Mutational analysis of a nanobody directed at a Shewanella STAS domain

The target was a STAS domain-containing protein from Shewanella, with the sequence: MLEFVTQGDRCKLVGELSQQAVVQHWPKVDGLIGNQVNNLDLSGLIYSDTAGIALLIHLCGLATQAGRTLTLHSAPAQLQKLIGLYDLQDFFVEEAQ

The starting nanobody, numbered sequentially along its chain, was: QVQLVESGGGSVQAGGSLRLSCAASGTTLSNYNIGWFRQAPGKEREGVAALFTLFGLTYYADSVKGRFTVSLDNAKNTVYLQMNSLKPEDTALYYCAATSRRGPLSFPPGEYDYWGQGTQVTVSA

Backbone model:
């Protein structure tokens, strides 16, 4: 199960970012993250797979089309391994560098 | 040396279709993100479509969404832009562009390293 916890311009993702979650949310992906949200906090994710990463990248692309930048923060260790495997470091940042 | 060559442009009546091709040499396009851009006389170059090849994610300008489709043929190392339901305002010189960056997709031309010479599309009423 995947939850979205929004406070101001930040949204925290909590739970599993899996293929099942992606299929569930994809029909409404254009509005999945509010227009005021510029920061996703990934620290609450306990699992992600390749489909989950594709969703995150897609959300960044949608923000870019709208003239905004969506920044992905605090990826947990399991997700960092996938990020490194696909060479996607440029999409992800550490909090408060 | 990476080279991009567009083809498939031409003249068509409004409501018609064209398919543009962007053939690459000196690299494998599946390692790149690809953009299609267009420029009408007296206007700024604008992004039309983008393809994030790693996951097959596509993005379109609002003016072409639902009418244009970008795709990649790995075997031919060629990206296509299928243009349906063409309108006179689609008249422009069309460019393909590529970048090896894995960063977020955008339409600014500055994000793209390699460019073709362009192919003309003319849509008459």
């Amino acid at each position: 199960m995947l939850e979205f916890v929004t406070q101001g311009d930040r949204c925290k993702l909590v739970g599993e970012l899996s293929q099942q979650a992606v299929v569930q949310h994809w029909p409404k992906v254009d509005g999945l993250i509010g227009n005021q949200v510029n920061n996703l906090d990934l620290s609450g994710l306990i699992y992600s797979d390749t489909a989950g990463i594709a969703l995150l990248i897609h959300l960044c692309g949608l923000a870019t089309q709208a003239g905004r930048t969506l920044t992905l923060h605090s990826a947990p260790a399991q997700l960092q391994k996938l990020i490194g495997l696909y060479d996607l470091q440029d999409f992800f940042v550490e909090e408060a560098q | 040396q990476v080279q991009l060559v567009e083809s498939g442009g031409g003249s068509v009546q409004a409501g018609g279709s064209l398919r543009l091709s962007c053939a690459a040499s000196g690299t494998t396009l599946s390692n790149y993100n690809i953009g299609w851009f267009r420029q009408a006389p007296g206007k700024e170059r604008e992004g039309v479509a983008a393809l994030f090849t790693l996951f097959g994610l596509t993005y379109y300008a609002d003016s072409v969404k639902g009418r244009f489709t970008v795709s990649l043929d790995n075997a031919k190392n060629t990206v296509y832009l299928q243009m349906n339901s063409l309108k006179p305002e689609d008249t422009a010189l069309y460019y393909c562009a590529a970048t090896s960056r894995r960063g977020p997709l955008s339409f600014p031309p500055g994000e793209y390293d390699y460019w073709g010479q362009g192919t003309q599309v003319t849509v008459s009423a």

Every structure and binding outcome described here came from computational prediction, and nothing was measured.

The first mutant, Arg102 to Asn in the nanobody's CDR3, was predicted to bind far worse than the starting design. Arg102 had only grazed the target's Asp87, Leu88 and Phe91, yet with Asn the complex could not be modelled reliably. Such faint contacts did not explain a loss of this size.

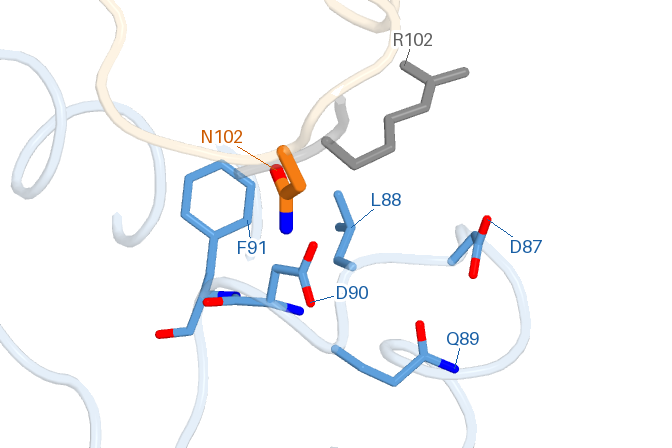
Arg102 to Asn, overlaid on the earlier pose near target Asp87, Leu88 and Phe91, with the old side chain gray, the new one orange and target residues blue. Only one of the repeated predictions is pictured each time, with dashes for its possible hydrogen bonds; a bond that most other predictions lack is treated as absent in the text.

Phe55 to Tyr in CDR2, with Phe107 to Leu in CDR3, was likely a major setback. Phe55 had lain against the target's Ile53, Ala54, Ile57 and Leu88, whereas Phe107 had no consistent contact. No dependable binding geometry remained. A hydroxyl may have suited that nonpolar helical surface poorly, although neither mutation was tested alone.

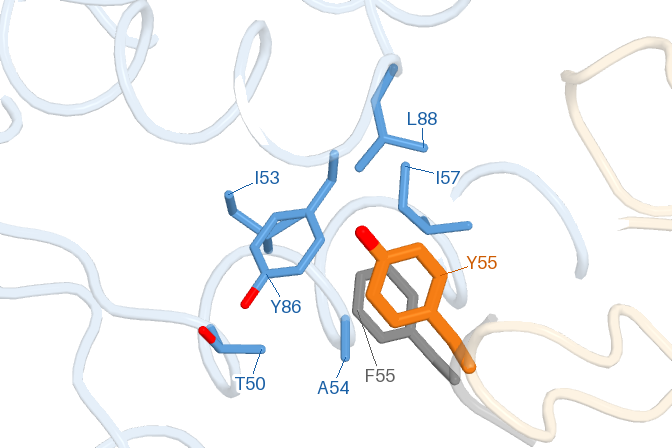
Phe55 to Tyr, overlaid on the earlier pose beside target Ile53, Ala54, Ile57 and Leu88.

With Phe52 to Asn in CDR2 and Gly103 to Asp in CDR3, predicted binding came out much weaker. Phe52 had packed against the target's Ile57, Leu88 and Phe91, and Gly103 had skimmed Asp90 and Phe91. The mutant's placement was uncertain. Losing a hydrophobic ring and bringing a negative charge near Asp90 were both plausible causes.

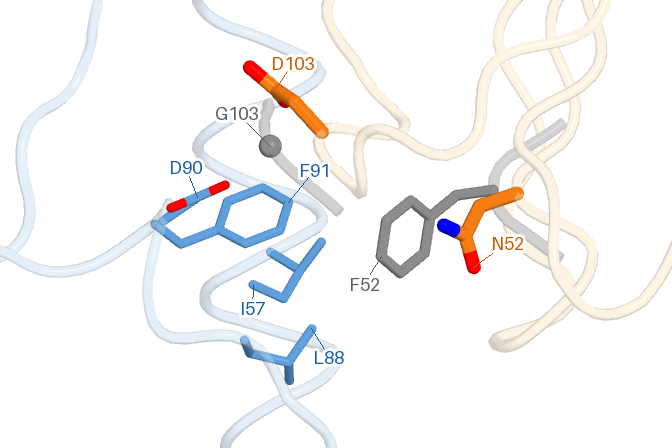
Phe52 to Asn and Gly103 to Asp, overlaid on the earlier pose near target Ile57, Leu88, Asp90 and Phe91.

Given Leu54 to Val and Tyr59 to Asn, both in CDR2, the nanobody was expected to bind far more loosely. Leu54 had contacted the target's Tyr86 and Leu88, while Tyr59 had hydrogen-bonded to His58 and rested on His58, Gly61 and Gln65. Both replacements were shorter and perhaps fell short of these partners, as no convincing complex emerged.

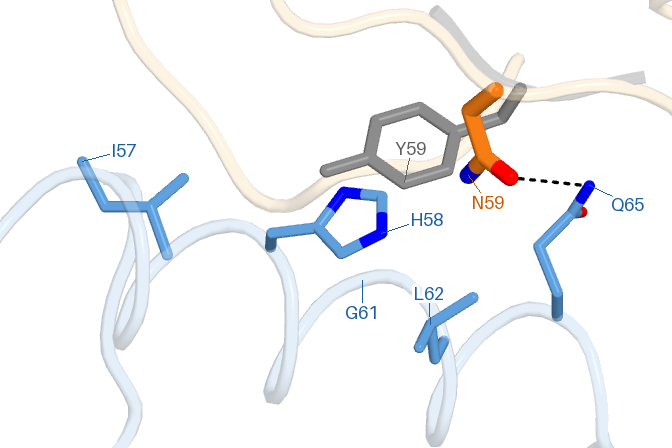
Tyr59 to Asn beside target His58, Gly61 and Gln65.

Modelling placed Pro104 to Arg with Leu105 to Ile, both in CDR3, above the starting design. Pro104 had packed on the target's Phe91, and Leu105 had made a backbone hydrogen bond to Thr64. In their place, Arg104 hydrogen-bonded to the backbone of the target's Leu70 and Asp90, and Ile105 took over the packing on Phe91. Arginine's long donor side chain suits exposed carbonyls, but the pair shared the credit. This mutant became the current lead.

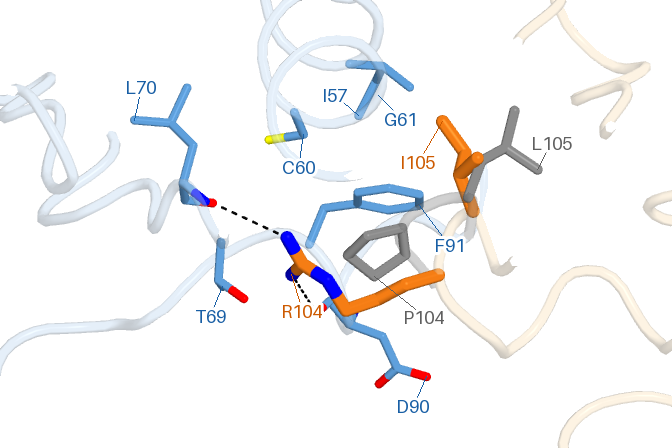
Pro104 to Arg and Leu105 to Ile near target Leu70, Asp90 and Phe91.

Once Leu57 to Tyr and Tyr59 to Arg were introduced into CDR2, the predicted interaction weakened sharply. Leu57 had sat against the target's Trp26, Ile57 and His58. Tyr59 had kept its bond to His58 and also reached Leu62. The mutant had no trustworthy pose, possibly because a flexible, charged arginine could not replace a flat ring lying along the helix.

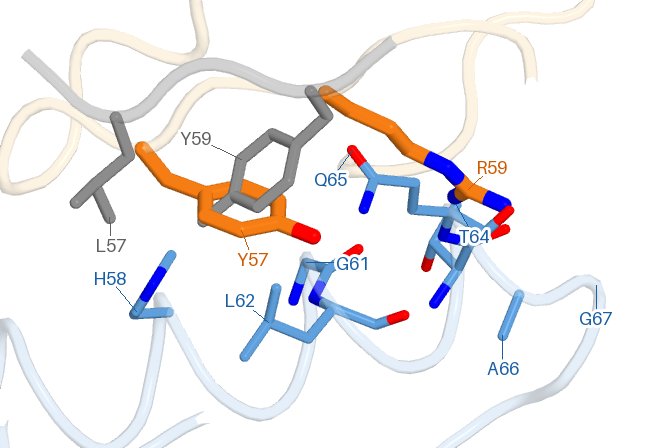
Leu57 to Tyr and Tyr59 to Arg, overlaid on the earlier pose near target His58, Gly61, Leu62 and Gln65.

The Arg104 to Ser mutant was predicted to bind about as well as the current lead. Serine gave up the hydrogen bonds to the target's Leu70 and Asp90 and merely brushed Phe91. Those bonds therefore seemed dispensable, and the earlier gain may have owed more to Ile105 or to removing the rigid proline. The lead kept Arg104.

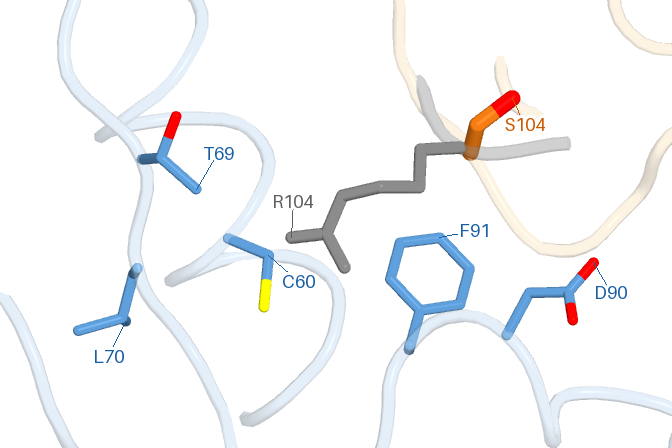
Arg104 to Ser near target Leu70, Asp90 and Phe91.

Tyr59 to Met with Arg102 to Asn was probably a severe setback. Methionine lacked the ring and hydroxyl that Tyr59 had presented to the target's His58, and Arg102 had only lightly touched Asp90. No reliable complex was obtained. Since Asn102 had already been damaging alone, this mutant said little about methionine itself.

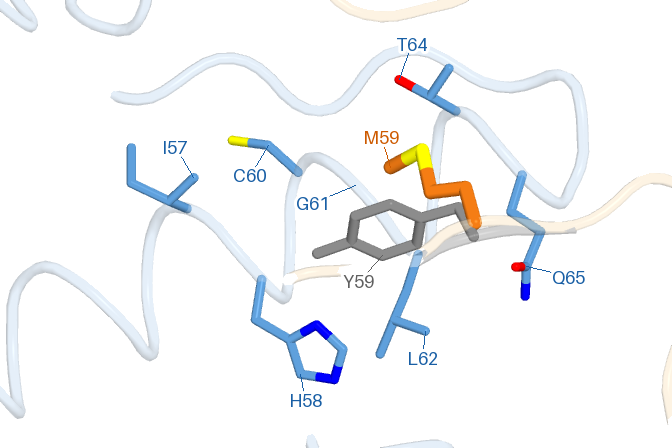
Tyr59 to Met, overlaid on the earlier pose beside target His58, Gly61, Leu62 and Gln65.

With Leu57 to Phe, computed binding came out stronger than for the current lead. Like leucine, the ring contacted the target's Trp26 and His58, but it met Ala54 instead of Ile57, while the nanobody's Phe55 lost contact with Ile53. A broader nonpolar face probably fitted better against the two aromatic target residues. This mutant became the current lead.

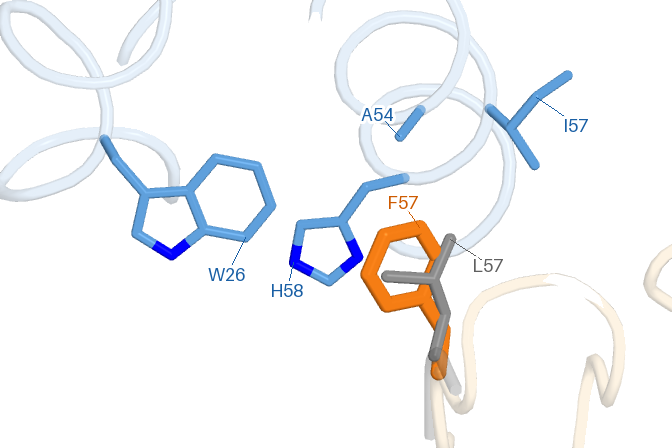
Leu57 to Phe among target Trp26, Ala54, Ile57 and His58.

After Phe57 to His, the nanobody was expected to hold the target more loosely. Histidine still touched the target's Ala54 and His58 but no longer reached Trp26, although the nanobody's Phe55 regained Ile53. Both leucine and phenylalanine had contacted Trp26, which suggested that this site preferred hydrophobic bulk to a small polar ring.

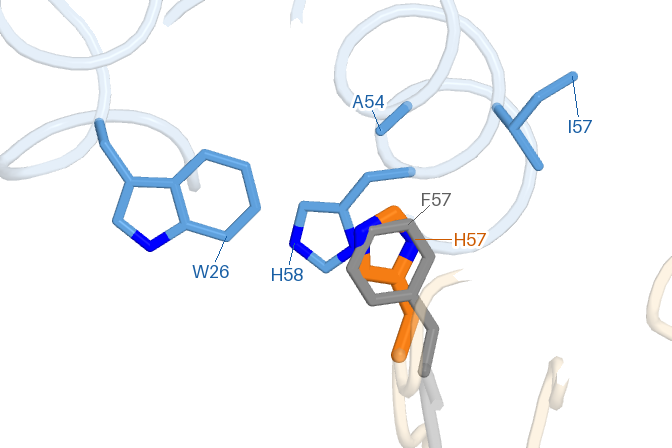
Phe57 to His among target Trp26, Ala54 and His58.

The predictions put Tyr59 to Met, with Ser106 to Thr in CDR3, far below the current lead. Ser106 had made only glancing contact with the target's Thr64, whereas Tyr59 had both bonded to His58 and covered the adjoining helix. The pose became uncertain. Loss of the tyrosine was the likelier cause, though an effect of threonine on the loop was not excluded.

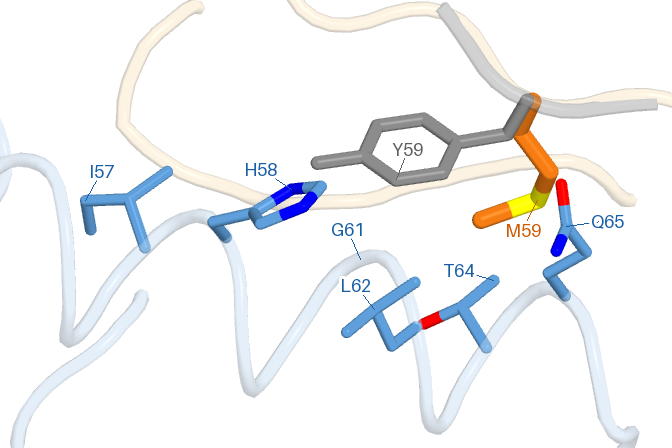
Tyr59 to Met, overlaid on the earlier pose near target His58, Gly61, Thr64 and Gln65.

When Phe52 to Asn was combined with Arg101 to Gly in CDR3, the modelled interaction weakened greatly. Phe52 had packed on the target's Ile57 and Phe91, and Arg101 had formed a salt bridge with Asp90. The mutations removed both the ring and the charge, leaving no credible pose, and their separate costs could not be resolved.

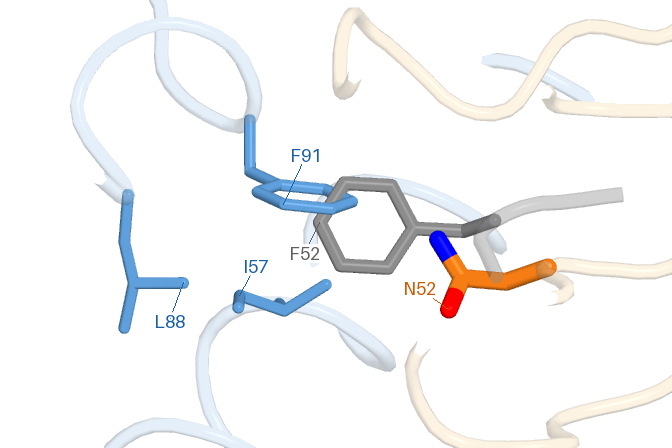
Phe52 to Asn near target Ile57, Leu88 and Phe91.

The mutant carrying Gly103 to Ser and Glu111 to Lys, both in CDR3, was predicted to bind better. Ser103 only grazed the target's Phe91, where glycine had grazed Asp90 as well, and position 111 made no lasting contact before or after. However, the nanobody's Arg102 now packed on the target's Asp87 and formed a salt bridge with it, and Phe55 recovered Ile53. The benefit thus appeared indirect, perhaps arising from loop shape or overall charge. Both mutations entered the current lead.

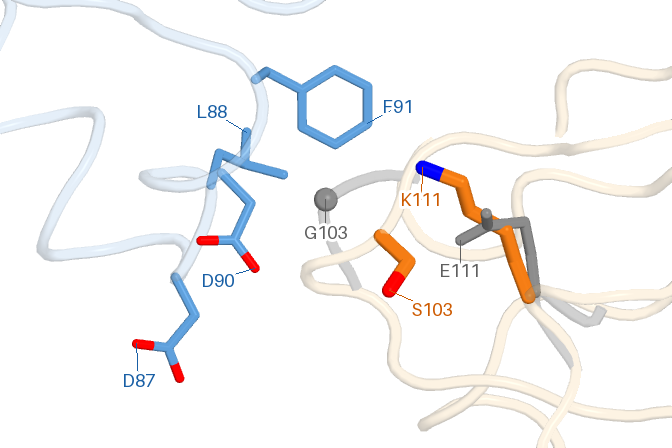
Gly103 to Ser and Glu111 to Lys, shown with target Asp87, Asp90 and Phe91.

Leu54 to Ile with Arg104 to Lys was likely a large step backward. Ile54 kept the target's Tyr86 but lost Leu88. Arg104 had by then packed on the target's Cys60 and Phe91 and hydrogen-bonded to the backbone of Leu70 and Phe91, whereas lysine retained only the Phe91 packing. The nanobody's Lys65 and Ile105 also lost the target's Gln65 and Thr64, respectively. Serine's earlier tolerance at position 104 cast suspicion on the differently branched Ile54, but that test had used an older lead.

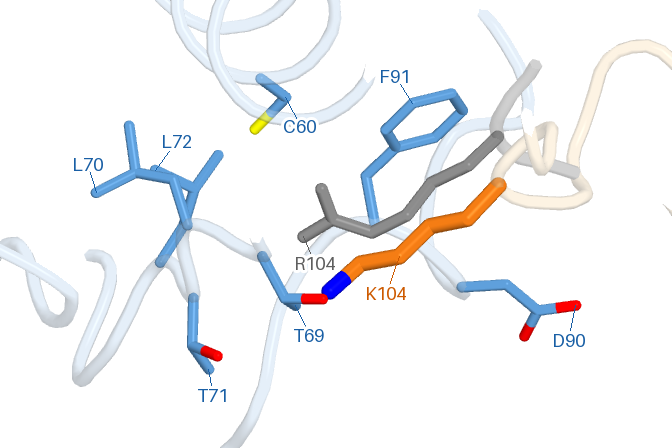
Arg104 to Lys near target Cys60, Leu70 and Phe91.

With Leu54 to Phe and Tyr59 to Phe, predicted binding fell far short of the current lead. Leu54 had fitted against the target's Tyr86 and Leu88, where a ring may have been too bulky, and Phe59 lacked a hydroxyl for bonding to His58. The model gave no secure placement from which to distinguish these explanations.

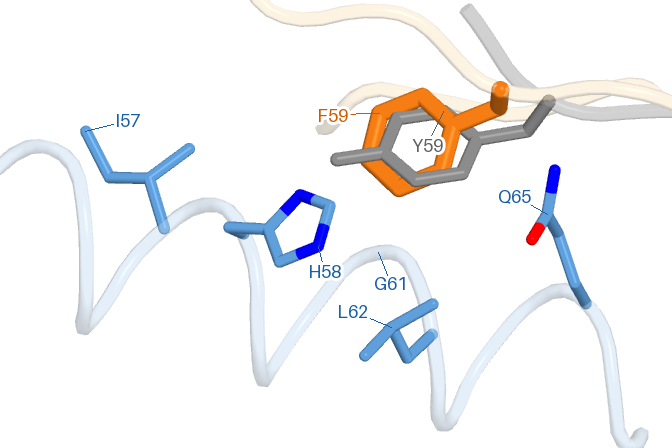
Tyr59 to Phe beside target His58, Gly61, Leu62 and Gln65.

Carrying Arg102 to Met, the nanobody was expected to bind less tightly. Methionine preserved the packing on the target's Asp87 but could not form the salt bridge. A long side chain thus seemed to supply part of what this position needed, and the positive charge a further part.

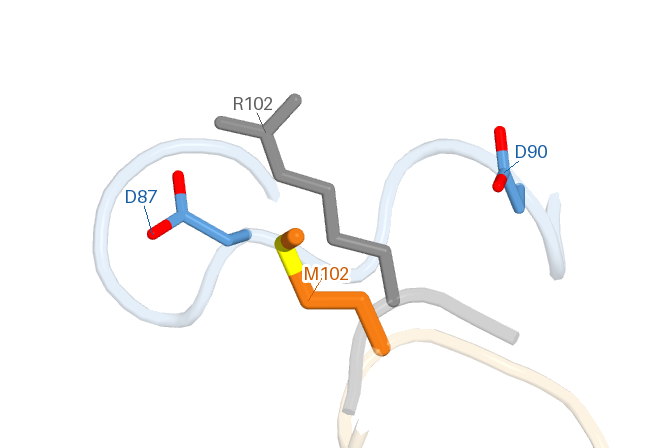
Arg102 to Met near target Asp87 and Asp90.

Arg102 to Tyr with Ser106 to Ala was computed to lie well below the current lead. Tyrosine could not reproduce the salt bridge to the target's Asp87, and alanine removed a hydroxyl from a residue that had scarcely met Thr64. No reliable pose survived. The loss exceeded that with Met102, perhaps because of the rigid ring or the second mutation.

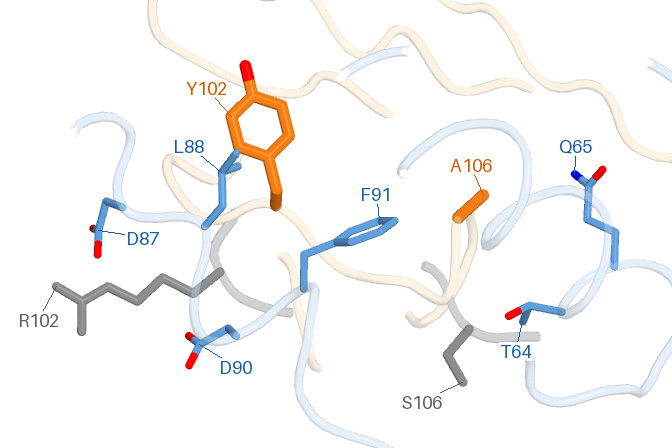
Arg102 to Tyr and Ser106 to Ala near target Thr64, Asp87 and Asp90.

Once Phe57 to Tyr and Tyr59 to Lys were introduced, the predicted interaction deteriorated severely. Phe57 had rested on the target's Trp26, Ala54 and His58, and Tyr59 had bonded to His58. The complex could no longer be placed with confidence. Tyr57 had only been tried alongside a replacement of Tyr59, so its own effect remained unknown.

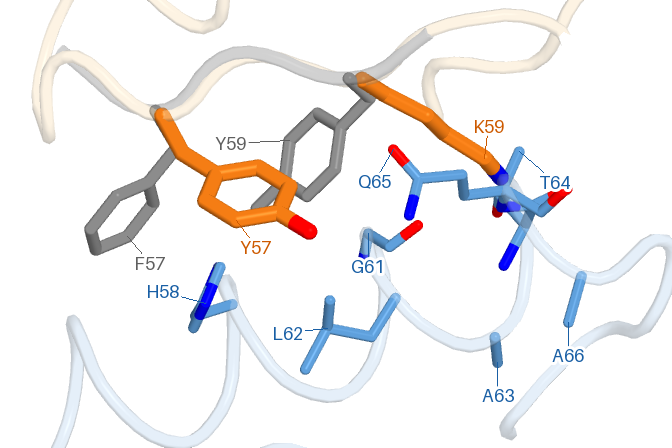
Phe57 to Tyr and Tyr59 to Lys, overlaid on the earlier pose near target His58, Gly61, Leu62 and Gln65.

The Tyr59 to Phe mutant was predicted to bind far worse. The ring still packed on the target's His58, Gly61, Leu62 and Gln65, but the hydrogen bond to His58 disappeared, as did the contact between the nanobody's Ile105 and the target's Thr64. Because only a hydroxyl had been removed, this implicated the His58 bond as an anchor, consistent with the poor showing of every mutant lacking Tyr59.

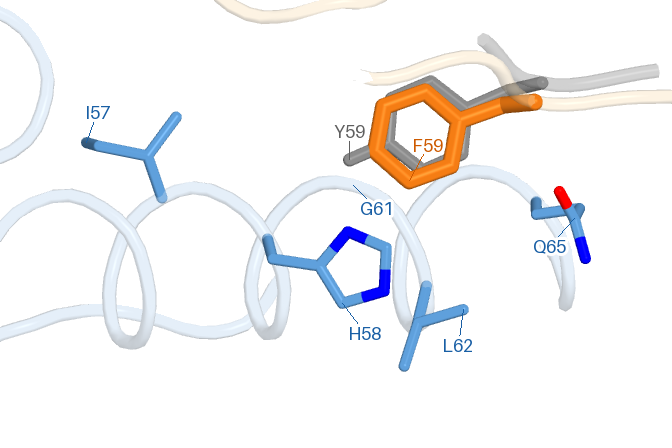
Tyr59 to Phe against target His58, Gly61, Leu62 and Gln65.

The best design overall combined Leu57 to Phe, Gly103 to Ser, Pro104 to Arg, Leu105 to Ile and Glu111 to Lys. It had a confidently modelled interface and was predicted to bind far better than the starting nanobody. Its sequence was: QVQLVESGGGSVQAGGSLRLSCAASGTTLSNYNIGWFRQAPGKEREGVAALFTLFGFTYYADSVKGRFTVSLDNAKNTVYLQMNSLKPEDTALYYCAATSRRSRISFPPGKYDYWGQGTQVTVSA

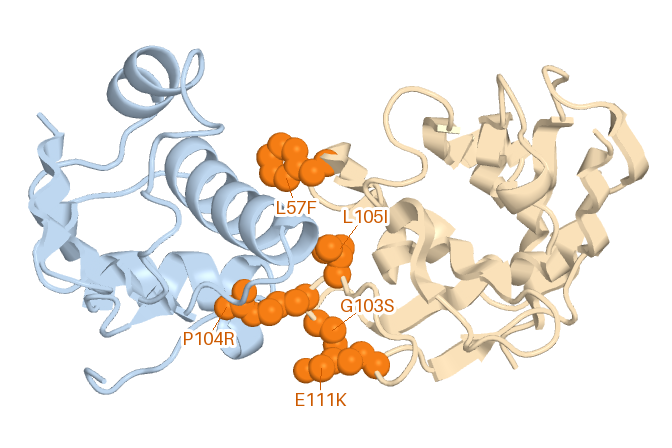
The final complex, with the target pale blue, the nanobody pale orange and side chains differing from the start as orange spheres.

Taken together, the predictions favored a largely hydrophobic CDR2 laid against the target's helices. The clearest preferences were Tyr59, whose hydroxyl bonded to the target's His58, and Phe57, whose ring met Trp26, Ala54 and His58. Phe52, Leu54 and Phe55 covered the target's Ile53, Ala54, Ile57, Tyr86, Leu88 and Phe91 and seemed best retained, although they were only mutated alongside other changes. The framework residues Tyr60 and Lys65, with Phe107, added contacts to the target's Gln65.

In CDR3, the predictions favored a long, positively charged Arg102 facing the target's Asp87. They also favored Arg104 with Ile105, near the target's Phe91 and Thr64, although serine had served about equally at 104, and the indirectly acting pair Ser103 and Lys111. They argued against removing the Tyr59 hydroxyl, shortening or neutralizing Arg102, putting histidine at 57 and, less certainly, reshaping Leu54 or adding polarity at 52 and 55.